Designing a nanobody against a bacterial DUF1905 protein

A tryptophan on a beta strand, with phenylalanines and a tyrosine for company, marks the site considered here on a bacterial DUF1905 domain-containing protein. All structures and changes in binding below come from a computational model that evaluates predicted interfaces, and none is measured.

Target sequence: MIDLNYEFEAELWPYYFQTAVEGPAPATPWVFLTMPAEASDEIRFFKKTRTGFGSVKLTITIGATTWKTSGFPSKEHNAFIIPVKKDVRKAEGITLGDRVAVQVHVALDPF

Starting nanobody: DVQLVESGGGLVQPGGSLRLSCAASESISNFLYVAWYRQGPGEQRELVAVILAGDEITYADSVKGRFTISRDNAKNMVYLLMSNLRPEDTAVYYCNRDRKGPWGQGTQVTVSS

Structure prediction before any mutation:
């Protein structure tokens, strides 16, 4: 088991999933944060040599809340992006545009 | 190459219910989202429902309160439970993890008296 740990600050940003509808944007955007490029490069390197490409399972901590989720590769961001679910946002009192301190733990199988 | 295969369609009376299934050839936990789309006769394909990896869900206004999207990671399945069906819900239904295909064969839902 290879354990990778990262600490960084990230801004919460919105993603409005496009529907083919007229009118205003959806009321409830999805909320993401972006991992730093260097952390993403390192994770991609170790993942490539073990399980191939794709998402990576993460344990994330913001404030007092720790939860499990996945980081998803984003070509647009050249990094992993992480969904920050509603119950975490409520528990920590955080919202779109906030910069938050993030801790990420990744466990990967050995060679 | 990921394959998504739709099933569960059929002929149903107005007010009826159907559950559509989307079977994936790899773990659906690898997908940022899975979405159901539909295409009626002579119409463009339109979004019906989408479920994000964090389990947040978005529905098209036309189906809110009637349709429920869900997923079962252990079975590699995404479902669309359709209730209180109307004739205008008649379409071929598709599941996909990217807007740009590849698209499966779809599953026909026909709501008729």
């Amino acid at each position: 088991m290879i354990d990778l740990n990262y600490e960084f600050e990230a801004e919460l940003w919105p993603y409005y999933f496009q529907t083919a509808v007229e009118g205003p944007a959806p009321a409830t955007p999805w909320v993401f944060l972006t991992m730093p490029a260097e952390a993403s490069d390192e994770i991609r390197f170790f993942k490539k040599t073990r399980t191939g490409f794709g998402s990576v399972k993460l344990t994330i901590t913001i404030g007092a809340t720790t939860w499990k989720t996945s980081g998803f590769p984003s070509k647009e961001h050249n990094a992993f992006i992480i969904p920050v679910k509603k119950d975490v946002r409520k528990a920590e009192g955080i919202t779109l545009g906030d910069r938050v301190a993030v801790q990420v733990h990744v466990a990967l199988d050995p060679f | 190459d990921v394959q998504l295969v739709e099933s569960g369609g059929g002929l149903v009376q107005p007010g009826g219910s159907l559950r559509l299934s989307c079977a994936a050839s790899e773990s659906i936990s690898n997908f940022l989202y899975v979405a159901w789309y539909r295409q009626g006769p002579g119409e463009q394909r339109e979004l019906v429902a989408v479920i994000l990896a964090g389990d947040e869900i978005t529905y098209a206004d036309s189906v809110k309160g009637r349709f429920t999207i869900s997923r079962d990671n252990a079975k590699n399945m995404v479902y669309l439970l359709m209730s209180n069906l109307r004739p205008e819900d008649t379409a071929v239904y598709y599941c996909n993890r990217d807007r740009k295909g590849p698209w499966g064969q779809g599953t026909q839902v026909t709501v008729s008296s």

Each trial alters the incumbent, the best design so far, and its substitutions carry forward only if the variant takes that place. Substitutions are always in the binder, whose binding loops are CDR1, CDR2 and CDR3. Numbering is sequential along each chain and follows no antibody scheme.

Q: The starting design has no reliable predicted pose. What happens in trial 1, with phenylalanine 31 to tyrosine in CDR1 and valine 50 to phenylalanine in CDR2?

A: The variant is predicted to bind worse. It also lacks a dependable pose, so contacts cannot explain why.

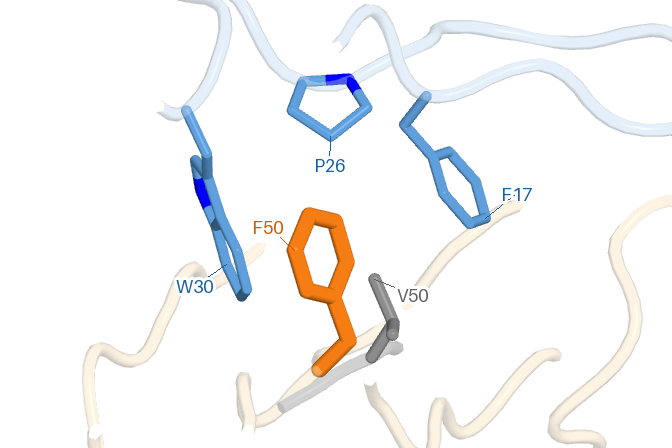
Valine 50 to phenylalanine, with the old side chain gray, the new one orange, and target Phe17, Pro26 and Trp30 blue. The close-ups each come from a single predicted structure, whose polar contacts are dashed; the discussion ignores those that don't recur across predictions.

Q: Trial 2, again with no contacts to go on, changes serine 29 to glutamate in CDR1 and glutamate 56 to aspartate in CDR2. How does it fare?

A: It is predicted to bind better and becomes the incumbent. A pose emerges in which the binder's Glu29 backbone hydrogen-bonds to target Ser70, and its Asp56 forms a salt bridge with target Arg89. The shorter acid may place its charge better, though either substitution could be responsible.

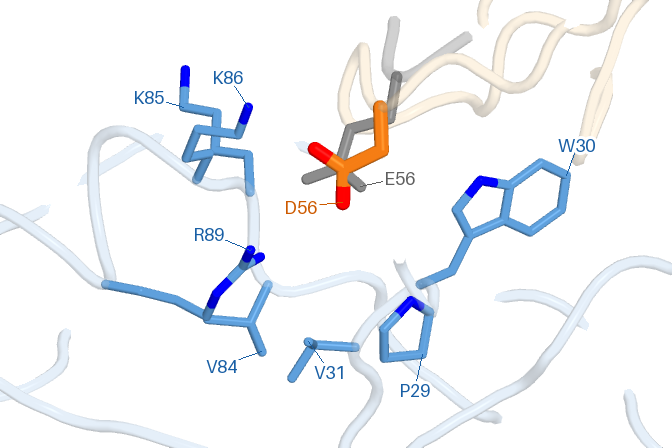
Glutamate 56 to aspartate, near target Trp30, Lys86 and Arg89.

Q: Trial 3 changes glutamate 26 to arginine, tyrosine 33 to proline and alanine 53 to arginine. The old residues rest against target Phe53, Phe17 with Trp30, and Phe72, respectively. What follows?

A: A much weaker binder is expected, and the pose becomes uncertain. Removing a ring and bringing charges to aromatic surfaces probably spoils the packing.

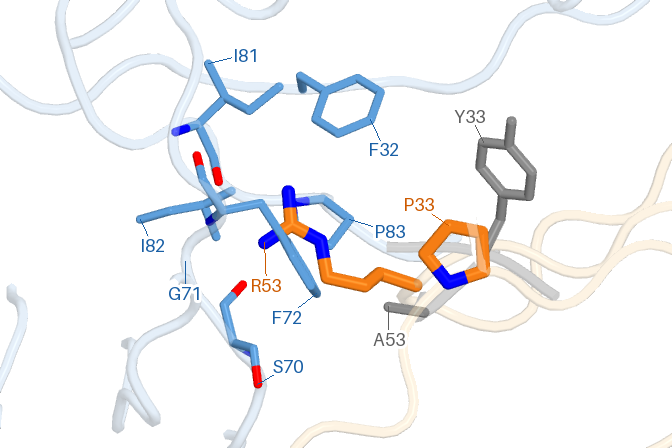
Alanine 53 to arginine and tyrosine 33 to proline, overlaid on the earlier pose near target Phe32 and Phe72.

Q: Binder Asn30 grazes target Phe53, Ser55 and Phe72, while binder Val50 lies against target Phe17 and Trp30. What of trial 4: asparagine 30 to leucine, valine 50 to isoleucine and the salt-bridging aspartate 56 to tryptophan?

A: The calculation disfavors it and finds no trustworthy pose. Losing the charge pair while adding bulk is a plausible cause.

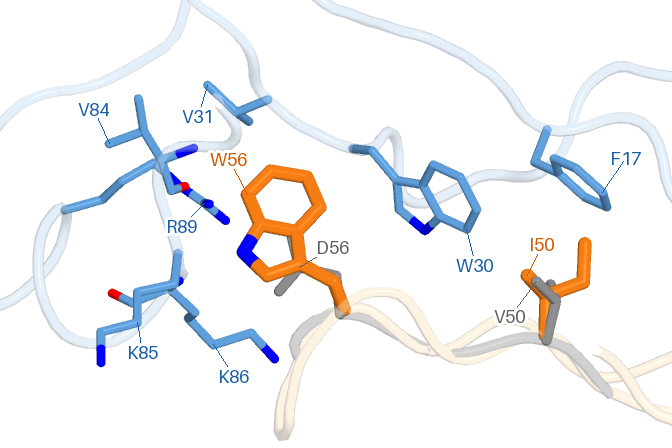
Aspartate 56 to tryptophan and valine 50 to isoleucine, overlaid on the earlier pose near target Phe17, Trp30 and Arg89.

Q: Trial 5 changes phenylalanine 31 to valine, leucine 52 to tryptophan and, in CDR3, arginine 99 to lysine. In order, the originals brush target Phe72, press on target Trp30 and hydrogen-bond to the target's Gln18 backbone. What is the effect?

A: Predicted binding is far worse, with no clear placement. A bulky indole may crowd the target's tryptophan, but that change is not tested alone.

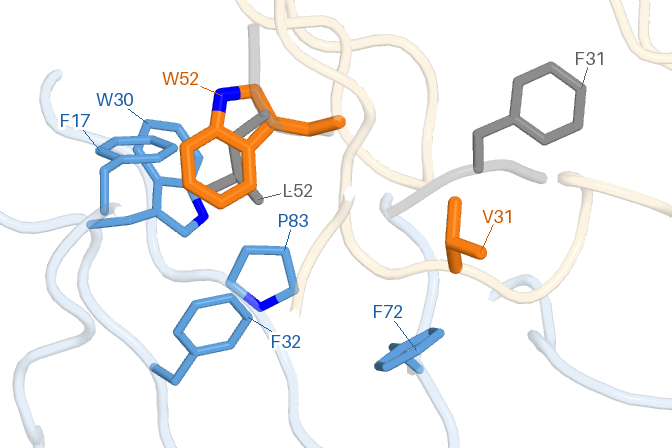
Leucine 52 to tryptophan and phenylalanine 31 to valine, with target Trp30 and Phe72.

Q: Binder Leu32 sits against target Phe32 and Phe72, binder Asp56 pairs with target Arg89, and binder Tyr59 has no regular partner. How does trial 6 do with leucine 32 to phenylalanine, aspartate 56 to asparagine and tyrosine 59 to lysine?

A: The set is predicted to be strongly deleterious, leaving the pose unresolved. The rigid ring may fit poorly, and a neutral amide cannot keep the salt bridge.

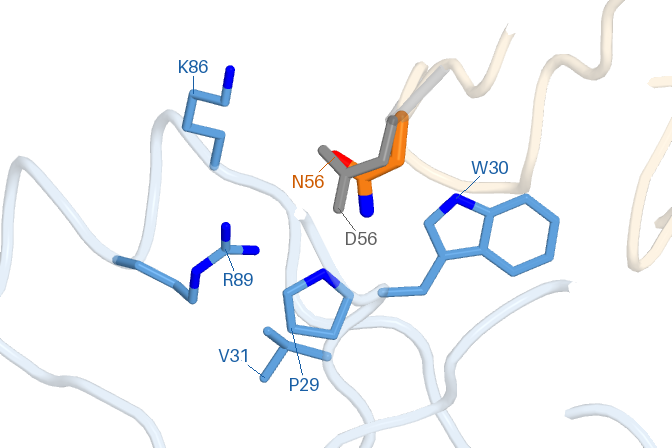
Aspartate 56 to asparagine, overlaid on the earlier pose near target Lys86 and Arg89.

Q: Trial 7 changes the lightly engaged asparagine 30 to threonine, and leucine 32 to arginine beside target Phe32 and Phe72. What results?

A: The variant is expected to be a far weaker binder and cannot be placed reliably. Burying a charge among phenyl rings is the likeliest cost.

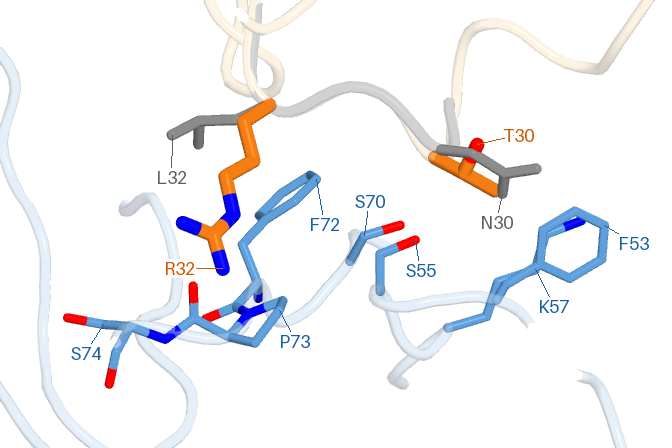
Leucine 32 to arginine and asparagine 30 to threonine, overlaid on the earlier pose near target Phe53 and Phe72.

Q: What about trial 8, with tyrosine 33 to phenylalanine against target Phe17 and Trp30, and arginine 99 to proline at the hydrogen bond to target Gln18?

A: The pair is predicted to be neutral, so the incumbent stays. Binder Phe33 keeps both aromatic partners, suggesting that the hydroxyl is dispensable. The proline only skims target Thr19 and Ala20, and binder Glu29 loses its bond to target Ser70.

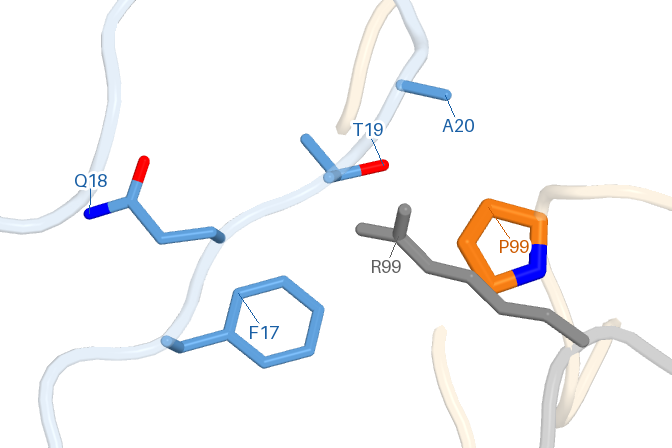
Arginine 99 to proline, beside target Gln18, Thr19 and Ala20.

Q: Trial 9 changes leucine 32 to proline, valine 50 to isoleucine and isoleucine 57 to valine. The first two touch the target's aromatic cluster, and the third makes no lasting contact. How does it compare?

A: It is heavily disfavored by the calculation, with no settled pose. Proline may distort CDR1, although isoleucine 50, also present in trial 4, could contribute.

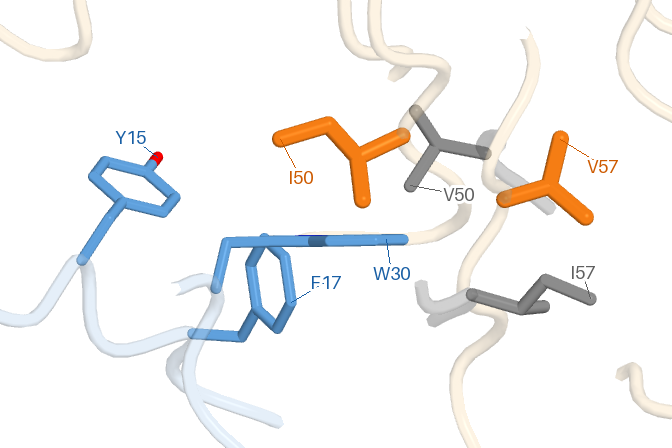
Valine 50 to isoleucine and isoleucine 57 to valine, with target Tyr15, Phe17 and Trp30.

Q: Trial 10 changes glutamate 29 to serine, glycine 54 to aspartate and arginine 99 to asparagine. The glycine lightly touches target Pro83 and Lys85, while the others bond to target Ser70 and Gln18. What happens?

A: The design is predicted to bind much worse, and its pose is again uncertain. Restoring serine undoes part of trial 2, which may matter, but no contacts are available to separate the causes.

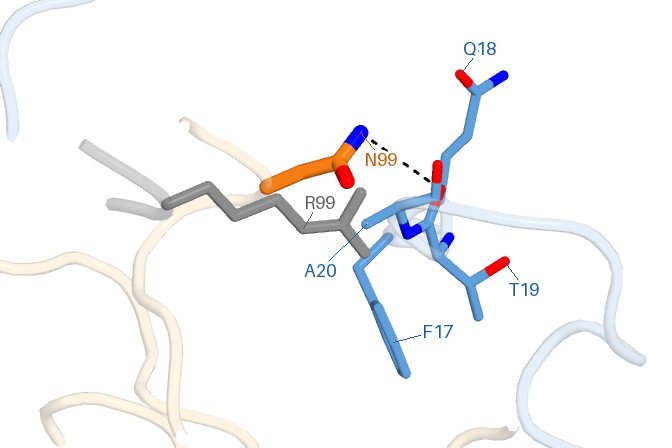
Arginine 99 to asparagine, near target Gln18 and Thr19.

Q: How does trial 11 fare, with glutamate 26 to isoleucine next to target Phe53, and valine 50 to tyrosine against target Phe17 and Trp30?

A: Predicted binding is about the same, and the incumbent remains. The pose shifts: the new tyrosine meets target Pro26, and the isoleucine has no steady partner. Binder Leu32 gains target Trp30, while binder Leu47 leaves target Phe17 and Thr19. Gains and losses apparently cancel.

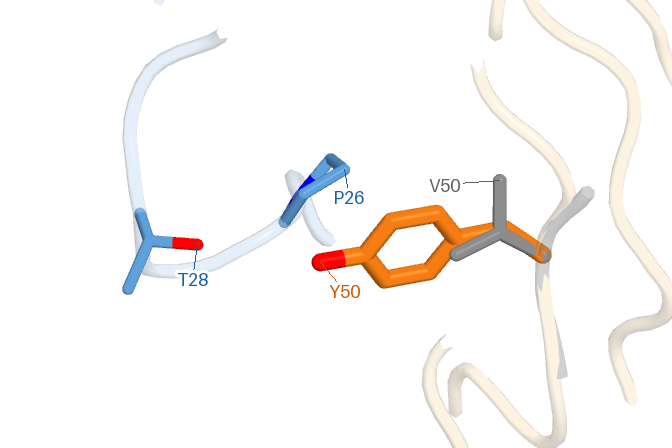
Valine 50 to tyrosine near target Pro26 and Thr28, with the old binder overlaid on the new pose.

Q: Trial 12 changes leucine 32 to valine, tyrosine 33 to glutamate, leucine 52 to lysine and tyrosine 59 to phenylalanine. The first three together cover target Phe17, Trp30, Phe32 and Phe72, and the fourth is unengaged. What is the verdict?

A: A far weaker binder is expected, without a credible pose. Charged side chains and a shortened hydrophobic one probably cover these rings poorly.

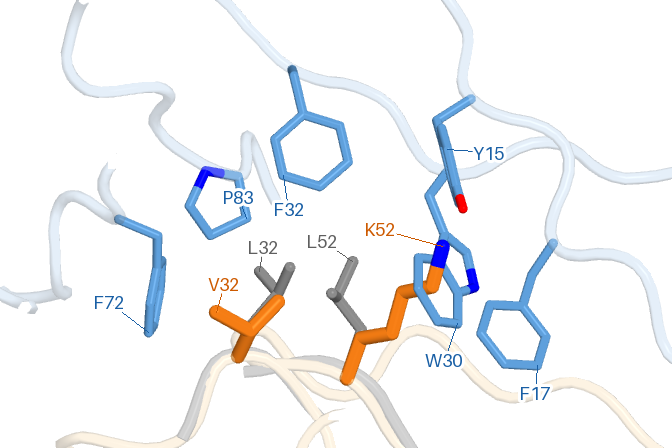
Leucine 52 to lysine and leucine 32 to valine, overlaid on the earlier pose near target Trp30, Phe32 and Phe72.

Q: Trial 13 changes asparagine 30 to glutamine, leucine 32 to methionine and tyrosine 33 to phenylalanine. The asparagine makes glancing contacts, while the others cover those same target rings. What follows?

A: The calculation favors this variant, making it the incumbent. The methionine keeps target Phe32 and Phe72 and adds Tyr15, the phenylalanine retains target Phe17 and Trp30, and the glutamine stays peripheral. Binder Arg99 gains hydrogen bonds to target Tyr15 and Thr19. Flexible methionine may mould itself to the rings, though its share is not isolated.

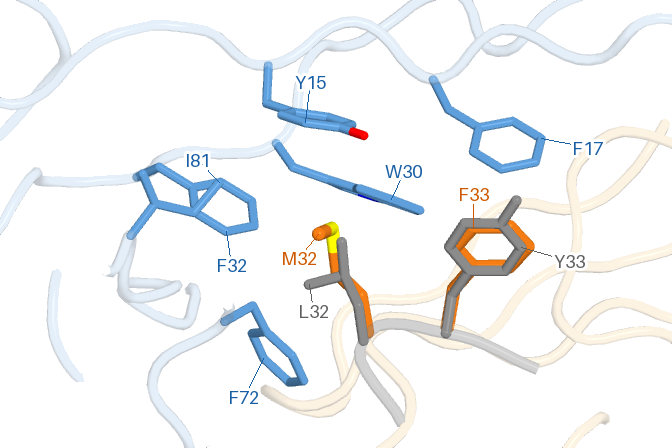
Leucine 32 to methionine and tyrosine 33 to phenylalanine, among target Tyr15, Phe17, Trp30, Phe32 and Phe72.

Q: Trial 14 changes alanine 53 to valine, threonine 58 to serine, arginine 99 to proline and lysine 100 to proline. The first two contact target Phe72 and Pro26, respectively. The arginine hydrogen-bonds with target Tyr15, Gln18, Thr19 and Ala20, and the lysine just reaches that alanine. How does it do?

A: The combination is predicted to be beneficial and is carried forward. Valine and serine keep the old partners, while binder Pro99 meets target Phe53 and binder Pro100 rests on target Ala20. Binder Phe31 and Arg97 also reach target Phe53. New packing and a stiffer CDR3 may outweigh the lost hydrogen bonds.

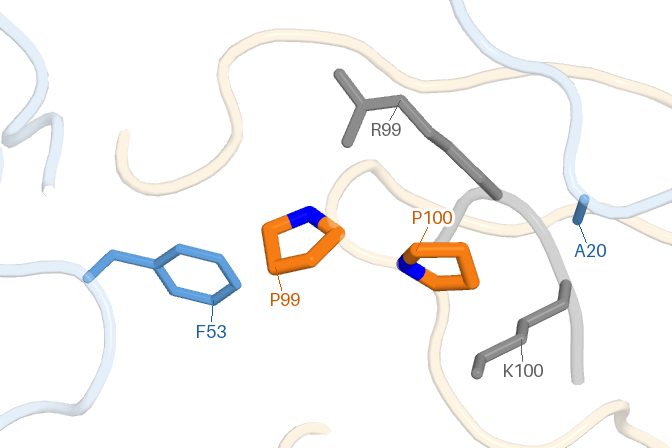
Arginine 99 to proline and lysine 100 to proline near target Ala20 and Phe53, with the old binder overlaid on the new pose.

Q: Binder Val34 has no consistent contact, and binder Gly54 brushes target Lys85. What does trial 15 yield with valine 34 to threonine and glycine 54 to aspartate?

A: It is expected to be a stronger binder and takes over as incumbent. The aspartate hydrogen-bonds to target Thr69 and lies against Lys85, whose positive charge may suit it. The threonine stays unengaged but could act indirectly. Binder Met32, Phe33 and Asp98 gain target Ile81, Phe32 and Phe17, respectively, while binder Asp56 loses its salt bridge. Aspartate 54 also appeared in trial 10, so context seems to matter.

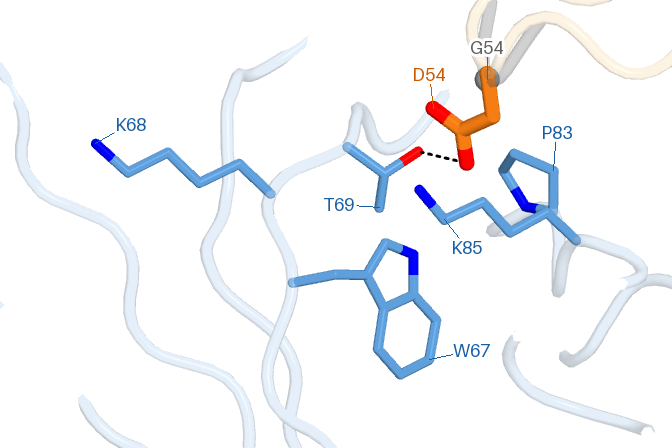
Glycine 54 to aspartate, with target Thr69, Pro83 and Lys85.

Q: Trial 16 changes alanine 35 to proline, aspartate 56 to phenylalanine and serine 58 to arginine. On the target, the alanine touches Phe17, the serine touches Pro26 and Trp30, and the aspartate lies along Trp30, Lys85 and Lys86, bonding to the Lys86 backbone. What results?

A: Binding is predicted to be far worse. The proline keeps its partner and the arginine bonds to the target's Thr28 backbone, but the phenylalanine gives up target Lys86. Binder Tyr37 also loses target Ala20 and Val21. These losses, and removing an acid beside lysines, may explain the drop.

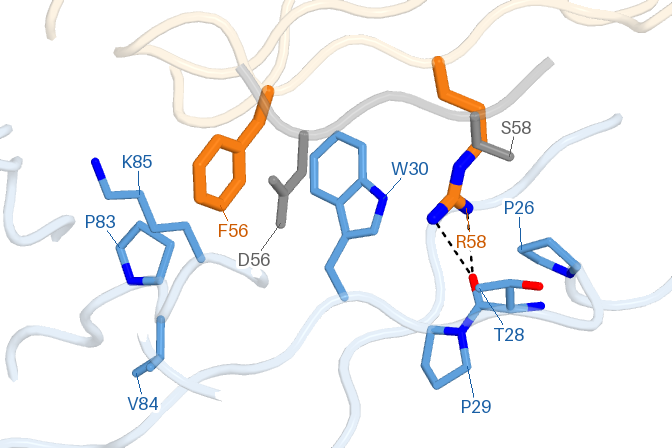
Aspartate 56 to phenylalanine and serine 58 to arginine, near target Thr28, Trp30 and Lys85.

Q: Trial 17 changes methionine 32 to isoleucine, against target Tyr15, Phe32, Phe72 and Ile81, and valine 50 to tyrosine, against target Phe17 and Trp30. What is the effect?

A: The calculation strongly disfavors the pair. The isoleucine trades target Ile81 for Trp30, and the tyrosine adds a hydrogen bond to that tryptophan. However, binder Phe33 loses target Tyr15 and Phe32, and binder Leu47 loses target Pro26. Extra branching and bulk may displace well-seated neighbours.

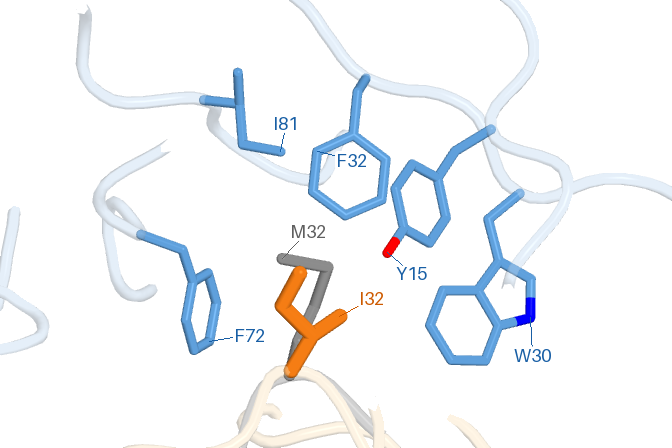
Methionine 32 to isoleucine, among target Tyr15, Trp30, Phe32, Phe72 and Ile81.

The best design overall comes from trial 15 and is predicted to bind far better than the start, with a confidently modelled interface. It combines the substitutions of trials 2, 13, 14 and 15.

Final sequence: DVQLVESGGGLVQPGGSLRLSCAASESIEQFMFTAWYRQGPGEQRELVAVILVDDDISYADSVKGRFTISRDNAKNMVYLLMSNLRPEDTAVYYCNRDPPGPWGQGTQVTVSS

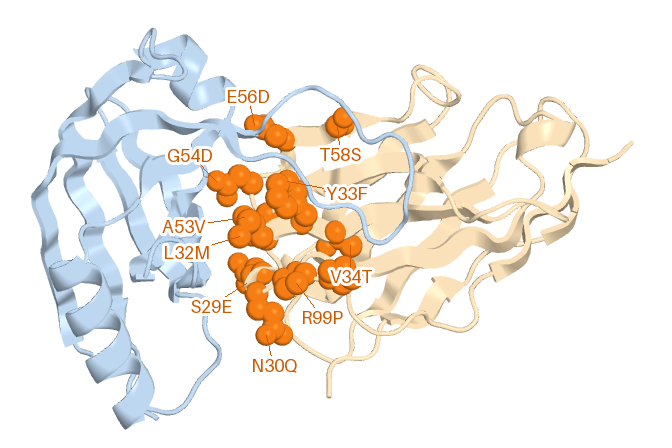
The final complex, with the target pale blue, the binder pale orange and side chains that differ from the start as orange spheres.

The predictions favor a binder that covers target Tyr15, Phe17, Trp30, Phe32 and Phe72 with well-fitted hydrophobic side chains: flexible methionine at 32, an aromatic ring at 33, and modest aliphatic residues at 35, 50, 52 and 53. The binder's framework residues Tyr37, Arg45, Leu47 and Trp103 extend that cover along the target loop from Phe17 to Pro26, and prolines suit CDR3 positions 99 and 100.

Around the rings, the favored design uses acids. Binder Glu29 pairs with target Lys57, while binder Asp54, Asp56 and Asp98 hydrogen-bond to target Thr69, Lys86 and Tyr15, respectively. The predictions argue against charge or proline at binder positions 32 and 33, charge or large side chains at 52 and 53, and replacing Asp56. No variant with a larger residue at 50 is favored. Because every trial combines substitutions, these preferences are firmer as a pattern than at any single position.